How does an antibody grip a site where greasy and polar groups sit side by side? It must cover aromatic rings while finding partners for nearby amides and charges. That is the problem posed by this TF-B3 domain-containing protein from Citrus. All structures and binding effects here are computed, and none has been measured.

Target: MPERFKNKIEEMGGSKVVRVIQKQLFWCDTTNQNNRLSIPFKQIENNFLEPEEKQWVVDREKPMENVKLIEPCLNKVTEVTLKKWKMSSTTLNLITTWHKEVLCNAANQLQIGSTVQLYAFRLAHNNNELCFALVNLDLVN

Starting antibody Fv: VH: EVQLQQSGPELVKPGASVKISCKASGYTFTYSSLHWVKQSHGKSLEWVGYTDLEDGSTGYNQKFKSKATLTLDNSSRTAYMELRSLTSEDSAVYYCVRMIETRRGRITFYWGQGTTLTVSS VL: DIKMTQSPSSMYASLGERVTITCKASQGIKNLLSWFQQKPGKSPKTLIYRADYLEDGVPSRFSGSGSGQDYSLTISSLEYEDMGIYYCLQLYSDPLTFGAGTKLELK

Here is the predicted structure of the unmutated complex.
Amino acid sequence: MPERFKNKIEEMGGSKVVRVIQKQLFWCDTTNQNNRLSIPFKQIENNFLEPEEKQWVVDREKPMENVKLIEPCLNKVTEVTLKKWKMSSTTLNLITTWHKEVLCNAANQLQIGSTVQLYAFRLAHNNNELCFALVNLDLVN
Amino acid sequence: EVQLQQSGPELVKPGASVKISCKASGYTFTYSSLHWVKQSHGKSLEWVGYTDLEDGSTGYNQKFKSKATLTLDNSSRTAYMELRSLTSEDSAVYYCVRMIETRRGRITFYWGQGTTLTVSS
Amino acid sequence: DIKMTQSPSSMYASLGERVTITCKASQGIKNLLSWFQQKPGKSPKTLIYRADYLEDGVPSRFSGSGSGQDYSLTISSLEYEDMGIYYCLQLYSDPLTFGAGTKLELK
Repeated sequence: MPERFKNKIEEMGGSKVVRVIQKQLFWCDTTNQNNRLSIPFKQIENNFLEPEEKQWVVDREKPMENVKLIEPCLNKVTEVTLKKWKMSSTTLNLITTWHKEVLCNAANQLQIGSTVQLYAFRLAHNNNELCFALVNLDLVN
Repeated sequence: EVQLQQSGPELVKPGASVKISCKASGYTFTYSSLHWVKQSHGKSLEWVGYTDLEDGSTGYNQKFKSKATLTLDNSSRTAYMELRSLTSEDSAVYYCVRMIETRRGRITFYWGQGTTLTVSS
Repeated sequence: DIKMTQSPSSMYASLGERVTITCKASQGIKNLLSWFQQKPGKSPKTLIYRADYLEDGVPSRFSGSGSGQDYSLTISSLEYEDMGIYYCLQLYSDPLTFGAGTKLELK
């Protein structure tokens, strides 16, 4: 994780940082209609959900709304919705605001083929709130 | 090797519906989506929509959203496009097209053989 | 929707001639553009991806170039089998949109 992201997470009071996934963005991650970042279960590197959250999102297939995400540019924190999709394979997905607030934010420099890392962390002072940070490894400057 | 096999030609009457199939074969070691394209008068190409072969999600060109329904049968790896309330303007060749994306951002397309739809009284 | 303006709509060219076909997008598409060739009676075939990468098995006389809104496909020395219709496609934004096509005919 880049030092700038560690500092931002620390400033927010964040802890328990784990890498969820490293992946390239595919075309379906970039479309307005799909409006999601796909997190395939088979590619998840570390468990990042607490038992109650896993029951809600994974077992009961309910959305976890208003999850904070630190954008690649660091200048913006947006809220995303975490939701499970079960189709031909099982995925967790960041939806609702993904395309407009994250992908289309030019400061993030996201496009098809960008290599990104998604991190999860906790805000202990705020009831152990789940948060994300998205790193664009191809970001210039 | 990636291969796409579409269902055969269709001759239908106005007002009917038709369901065109596209079976995707070959190994799936890469991320892929399946797209549908309408070719009118042997030239004009229009994107109808897609099905993500990994999670089954779909998207539509708004122009076709009231005309087409895209579905996927996971067990057979067969995608379907249903066209409803057919008119002569729906007469065309319809292609299924597999978009394949690799780790280094290579994006390529494999086209099915096409399905000719003729809507005639 | 991103409009793709492809030029010319048709052309005649001699064997061995250098041929250039252009596509202009109504906004920048960050090189997310593919070129296709459709020979008579056949399905389209990919020639170029991401504006300037040659697809495997495509002859080296084909090349792509461009950036932003302006893109070109070039055939350095036209051959008989190059007759057909050529299309560009942007995949930067949904809906995906094609150029109107360029019919290439031999003199």

HC and LC mark the antibody's heavy and light chains, each numbered sequentially; target residues carry neither prefix. Each variant is built on the reference, the best design so far, and compared with it.

What does HC H35R/D52M do? HC H35 lies against target W27, while HC D52 touches C28 and forms a salt bridge with R36.

Prediction: Binding weakens sharply, with no reliable bound structure. Methionine cannot keep the salt bridge, and arginine may crowd the tryptophan; either could be responsible.

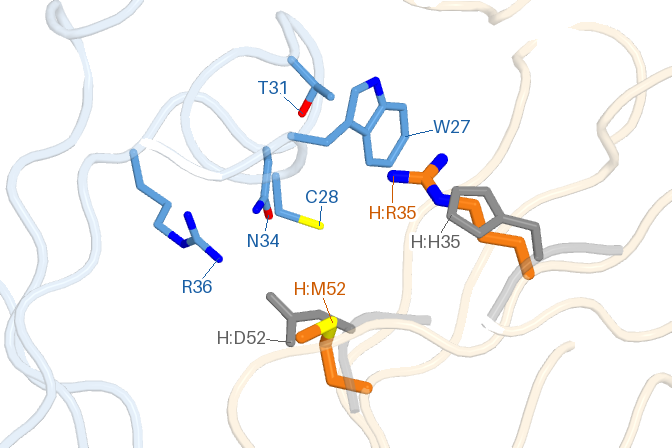
HC H35R/D52M overlaid on the reference pose near W27, C28 and R36, with old side chains gray, new ones orange and target residues blue. Here and below, any dashes link polar atoms that lie close in one sampled model; a bond that most other predictions lack is treated as absent in the text.

How does HC I107L fare? This CDR-H3 isoleucine rests against target I112.

Prediction: It is strongly deleterious, and the complex cannot be modelled with confidence. The contacts do not explain why moving a side-chain branch costs so much.

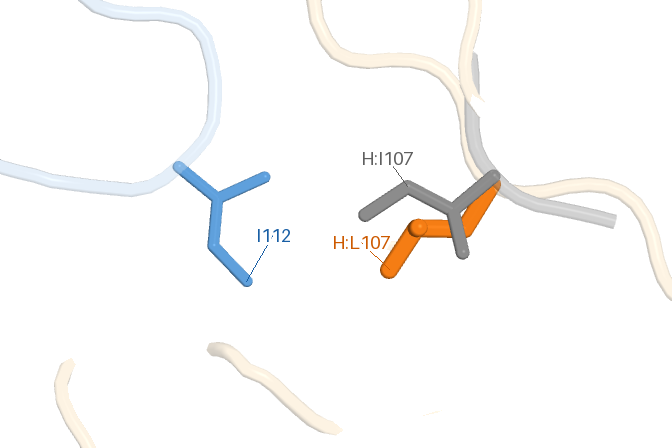
HC I107L beside target I112.

What about LC L32V/L91K? LC L32 touches target I112, and LC L91 lies against W27, hydrogen bonding to it through the backbone.

Prediction: Affinity falls steeply, leaving the binding mode uncertain. Lysine probably brings an unpaired charge into a nonpolar contact, and valine may fall short of I112.

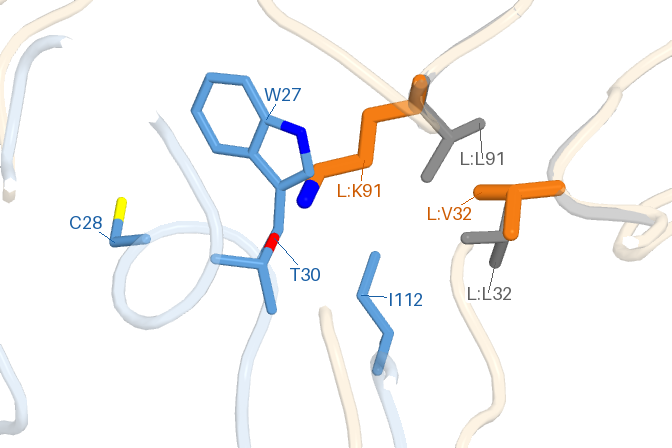
LC L32V/L91K overlaid on the reference pose near W27, C28 and I112.

What follows from HC S33M/G56L? HC S33 grazes target W27 and C28, and HC G56 grazes M87 and S88.

Prediction: The pair greatly weakens binding, and no dependable pose emerges. Both mutations add bulk where room may be scarce, and losing glycine could strain CDR-H2.

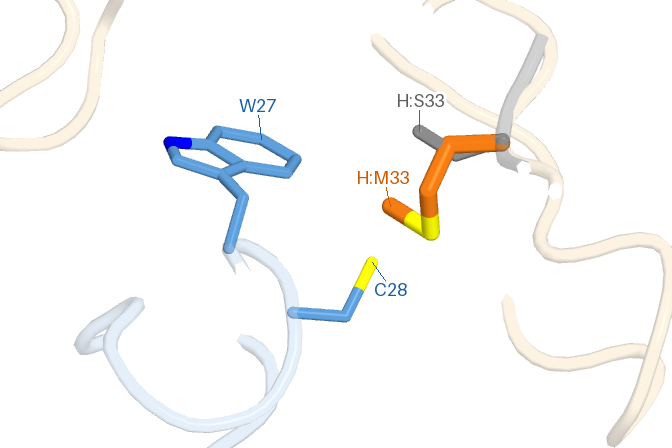
HC S33M overlaid on the reference pose beside W27 and C28.

How does HC E101Q compare? This CDR-H3 glutamate contacts target F26 and W27 and hydrogen bonds to the W27 backbone.

Prediction: It is beneficial and becomes the reference. The glutamine stays against F26 and bonds to the L25 backbone; HC M99 gains contact with F26, while HC D55 loses M87. A neutral amide is probably easier to bury beside aromatic rings, and it can donate a hydrogen bond to a backbone carbonyl.

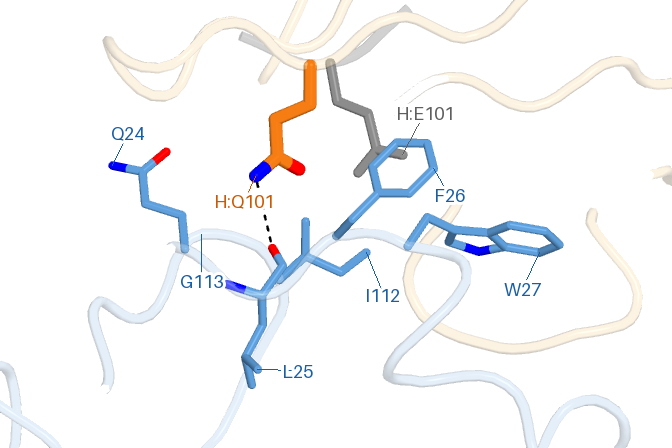
HC E101Q with target L25, F26 and W27.

What happens with HC Q101T/G105D? HC Q101 holds the target's L25 backbone and F26, while HC G105 only brushes Q24.

Prediction: Affinity drops far below the reference, with no trustworthy pose. Threonine may be too short to reach the backbone, or aspartate may disturb a loop shape that glycine permits.

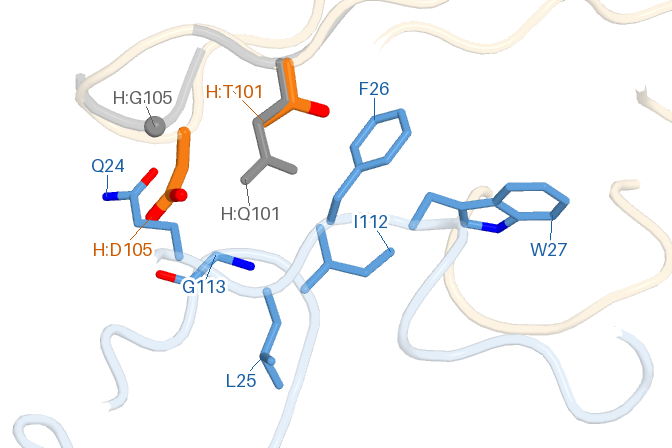
HC Q101T/G105D overlaid on the reference pose near Q24, L25 and F26.

What is the effect of HC Y31S? In the current reference, this CDR-H1 tyrosine touches target K23 and F26 and hydrogen bonds to Q43.

Prediction: The mutation is neutral, so the reference stands. Serine keeps only the F26 contact, and LC D94 loses its packing against T31. The tyrosine's extra contacts apparently contribute little.

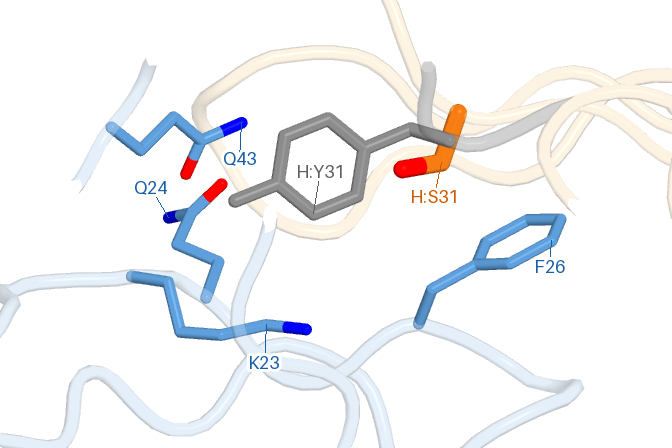
HC Y31S near target K23, F26 and Q43.

And LC D94S? This CDR-L3 aspartate sits against target W27 and T31 and hydrogen bonds to Q33.

Prediction: Binding is much weaker, and the antibody has no convincing placement. Serine probably lacks the reach and the two accepting oxygens that suit this polar loop.

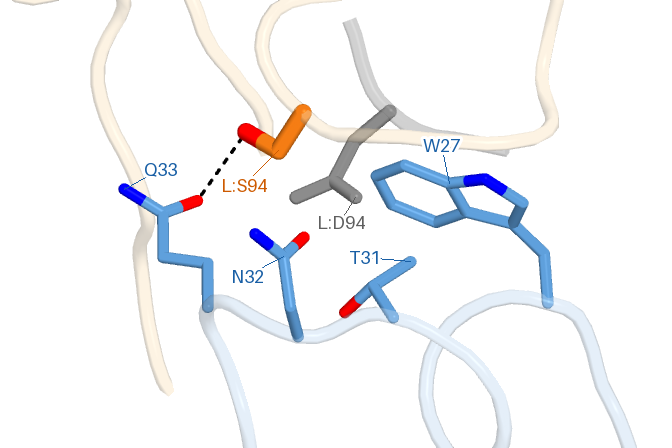
LC D94S near target W27, T31, N32 and Q33.

What comes of HC Y31E/I107L? HC Y31 contacts target K23, F26 and Q43, while HC I107 contacts I112.

Prediction: Affinity rises, and both mutations enter the reference. HC E31 keeps F26, and HC L107 spans F26, W27 and I112, although HC W47 loses W27 and LC D94 its packing on T31. The broader nonpolar contact may help, but neither mutation can take sole credit. HC I107L alone was strongly deleterious in the starting design, so its effect seems to depend on HC E31, HC Q101 or both.

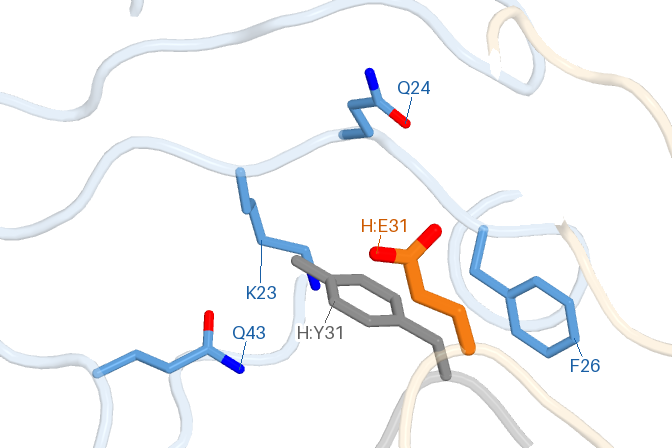
HC Y31E near target K23, F26 and Q43.

Where does LC R50L lead? This CDR-L2 arginine now hydrogen bonds to target Q111.

Prediction: It is highly deleterious. Leucine makes no lasting target contact, and HC N74 loses its hold on S88. A shorter, nonpolar side chain cannot replace the hydrogen bond, and the distant loss suggests that the antibody shifts.

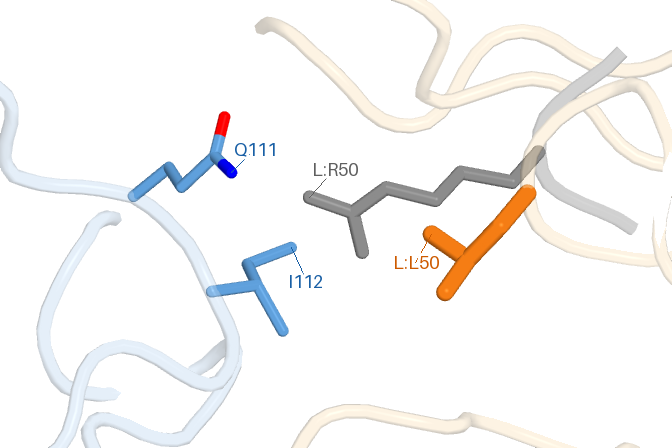
LC R50L near target Q111 and I112.

What does HC S33A change? The serine now lies against target F26.

Prediction: It strengthens binding and is carried forward. Alanine keeps the F26 contact, while HC N74 loses a hydrogen bond to the S88 backbone. Removing a hydroxyl probably suits the aromatic neighbor without adding the bulk that methionine did.

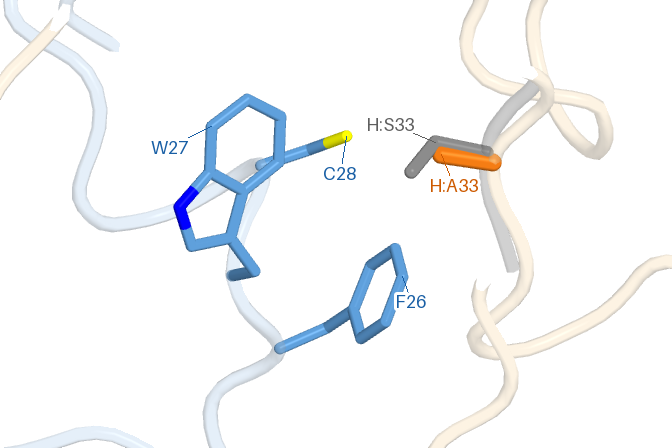
HC S33A beside target F26, W27 and C28.

How about HC D55E/LC L32Y? HC D55 pairs with target R36, touches M87 and makes backbone hydrogen bonds with S88; LC L32 touches I112.

Prediction: Affinity falls, and the reference is kept. Glutamate retains the salt bridge and one S88 bond but trades M87 for W85, while tyrosine keeps I112 and adds a bond to its backbone. HC E54 and HC G56 lose bonds with S88, so a displaced CDR-H2 may outweigh the gain, though the two mutations are not separated.

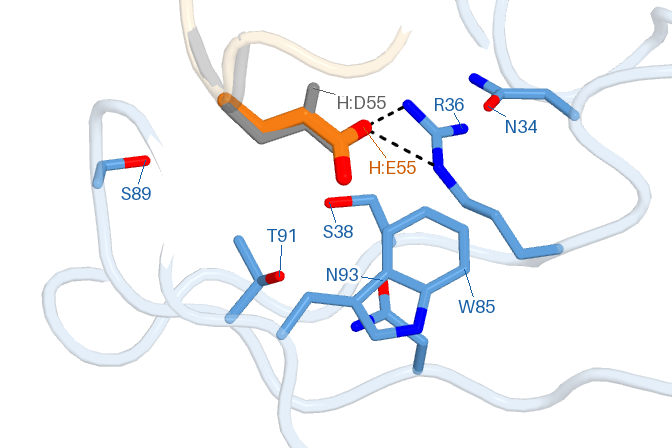
HC D55E near target R36, W85 and S89.

What results from HC S32Y/Y50L? HC S32 scarcely meets target F26, while HC Y50 covers W27, C28 and N34 and hydrogen bonds to T31 and N34.

Prediction: Binding weakens drastically, and no pose is credible. Leucine offers neither the ring nor the hydroxyl of HC Y50, and the new tyrosine may crowd CDR-H1.

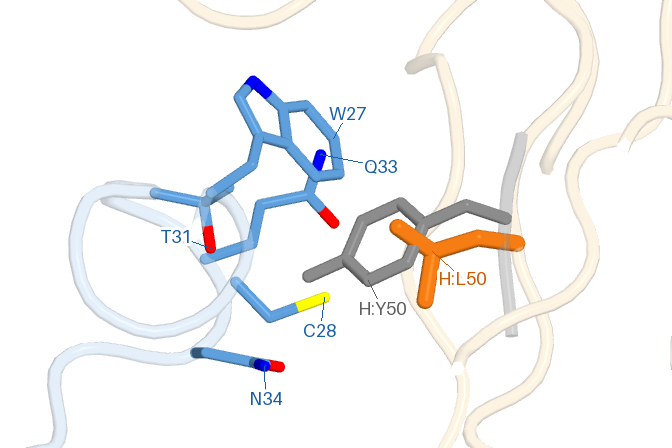
HC Y50L overlaid on the reference pose near W27, C28, T31 and N34.

How does HC S32L/S57D perform? HC S32 lightly touches target F26, and HC S57 hydrogen bonds to N34.

Prediction: This variant is strongly deleterious, with its placement unresolved. Aspartate adds charge to an already acidic CDR-H2, and position 32 again gains bulk; either might be the cause.

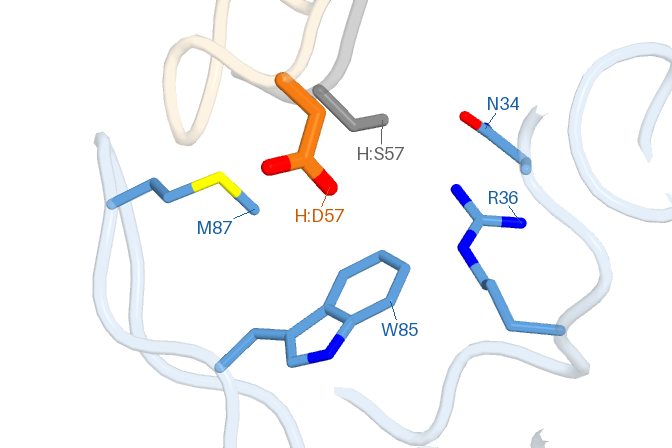
HC S57D overlaid on the reference pose near N34 and R36.

What about HC L34M/T102M? Neither original residue, in CDR-H1 and CDR-H3 respectively, makes sustained contact with the target.

Prediction: The pair is beneficial and joins the reference. Neither methionine holds the target, but HC Q101 gains a bond to the W27 backbone, while HC E54, D55 and G56 each lose a backbone bond to S88. The benefit is presumably indirect, perhaps through loop shape.

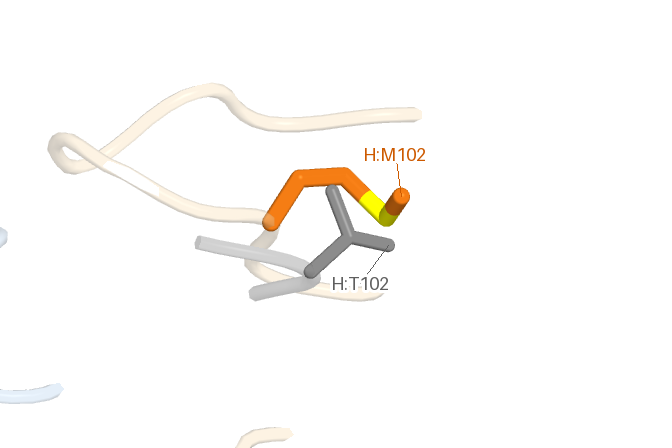
HC T102M, with no target residue close enough to be drawn.

What does HC M99I do? This CDR-H3 methionine nestles against target W27.

Prediction: Affinity plunges, and no reliable complex forms in the model. Isoleucine branches near the backbone and probably cannot follow the ring as flexible methionine does.

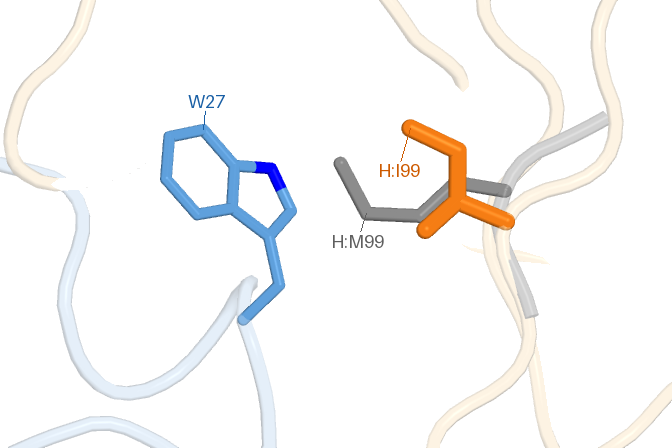
HC M99I overlaid on the reference pose beside W27.

Which design is best overall? It carries HC Y31E/S33A/L34M/E101Q/T102M/I107L with an unchanged LC. It is predicted to bind far more strongly than the start, with a confidently modelled interface.

Final sequence: VH: EVQLQQSGPELVKPGASVKISCKASGYTFTESAMHWVKQSHGKSLEWVGYTDLEDGSTGYNQKFKSKATLTLDNSSRTAYMELRSLTSEDSAVYYCVRMIQMRRGRLTFYWGQGTTLTVSS VL: DIKMTQSPSSMYASLGERVTITCKASQGIKNLLSWFQQKPGKSPKTLIYRADYLEDGVPSRFSGSGSGQDYSLTISSLEYEDMGIYYCLQLYSDPLTFGAGTKLELK

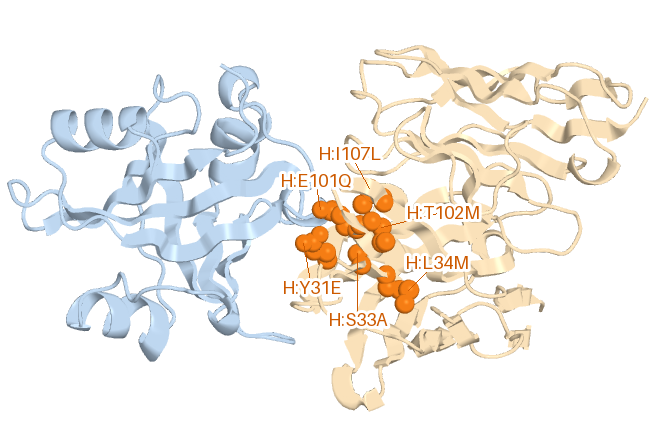
The final complex, with the target pale blue, the antibody pale orange and mutated side chains as orange spheres.

What does this target want from a binder? The predictions favor a close, largely uncharged fit around target F26 and W27. HC H35, Y50, M99 and L107 and LC L96 surround the tryptophan, and LC L91 bonds to it through the backbone. Beside F26, they favor a small nonpolar residue at HC 33 and a neutral amide at HC 101 that reaches the target backbone; HC 31 is more tolerant. Leucines at HC 107 and LC 32 cover I112, though the former is favored only alongside other mutations.

Around this core, the predictions favor keeping polar partners: HC D52 and D55 for R36, HC Y50 and S57 for N34, and LC D94 for the T31–Q33 loop. LC R50 is also worth keeping, although it shows no steady contact in the final model.

They disfavor branching at HC 99, serine at LC 94 and leucine at LC 50. On the weaker evidence of paired mutations, they also argue against positive charge beside W27 and bulk at HC 32, 33 or 56.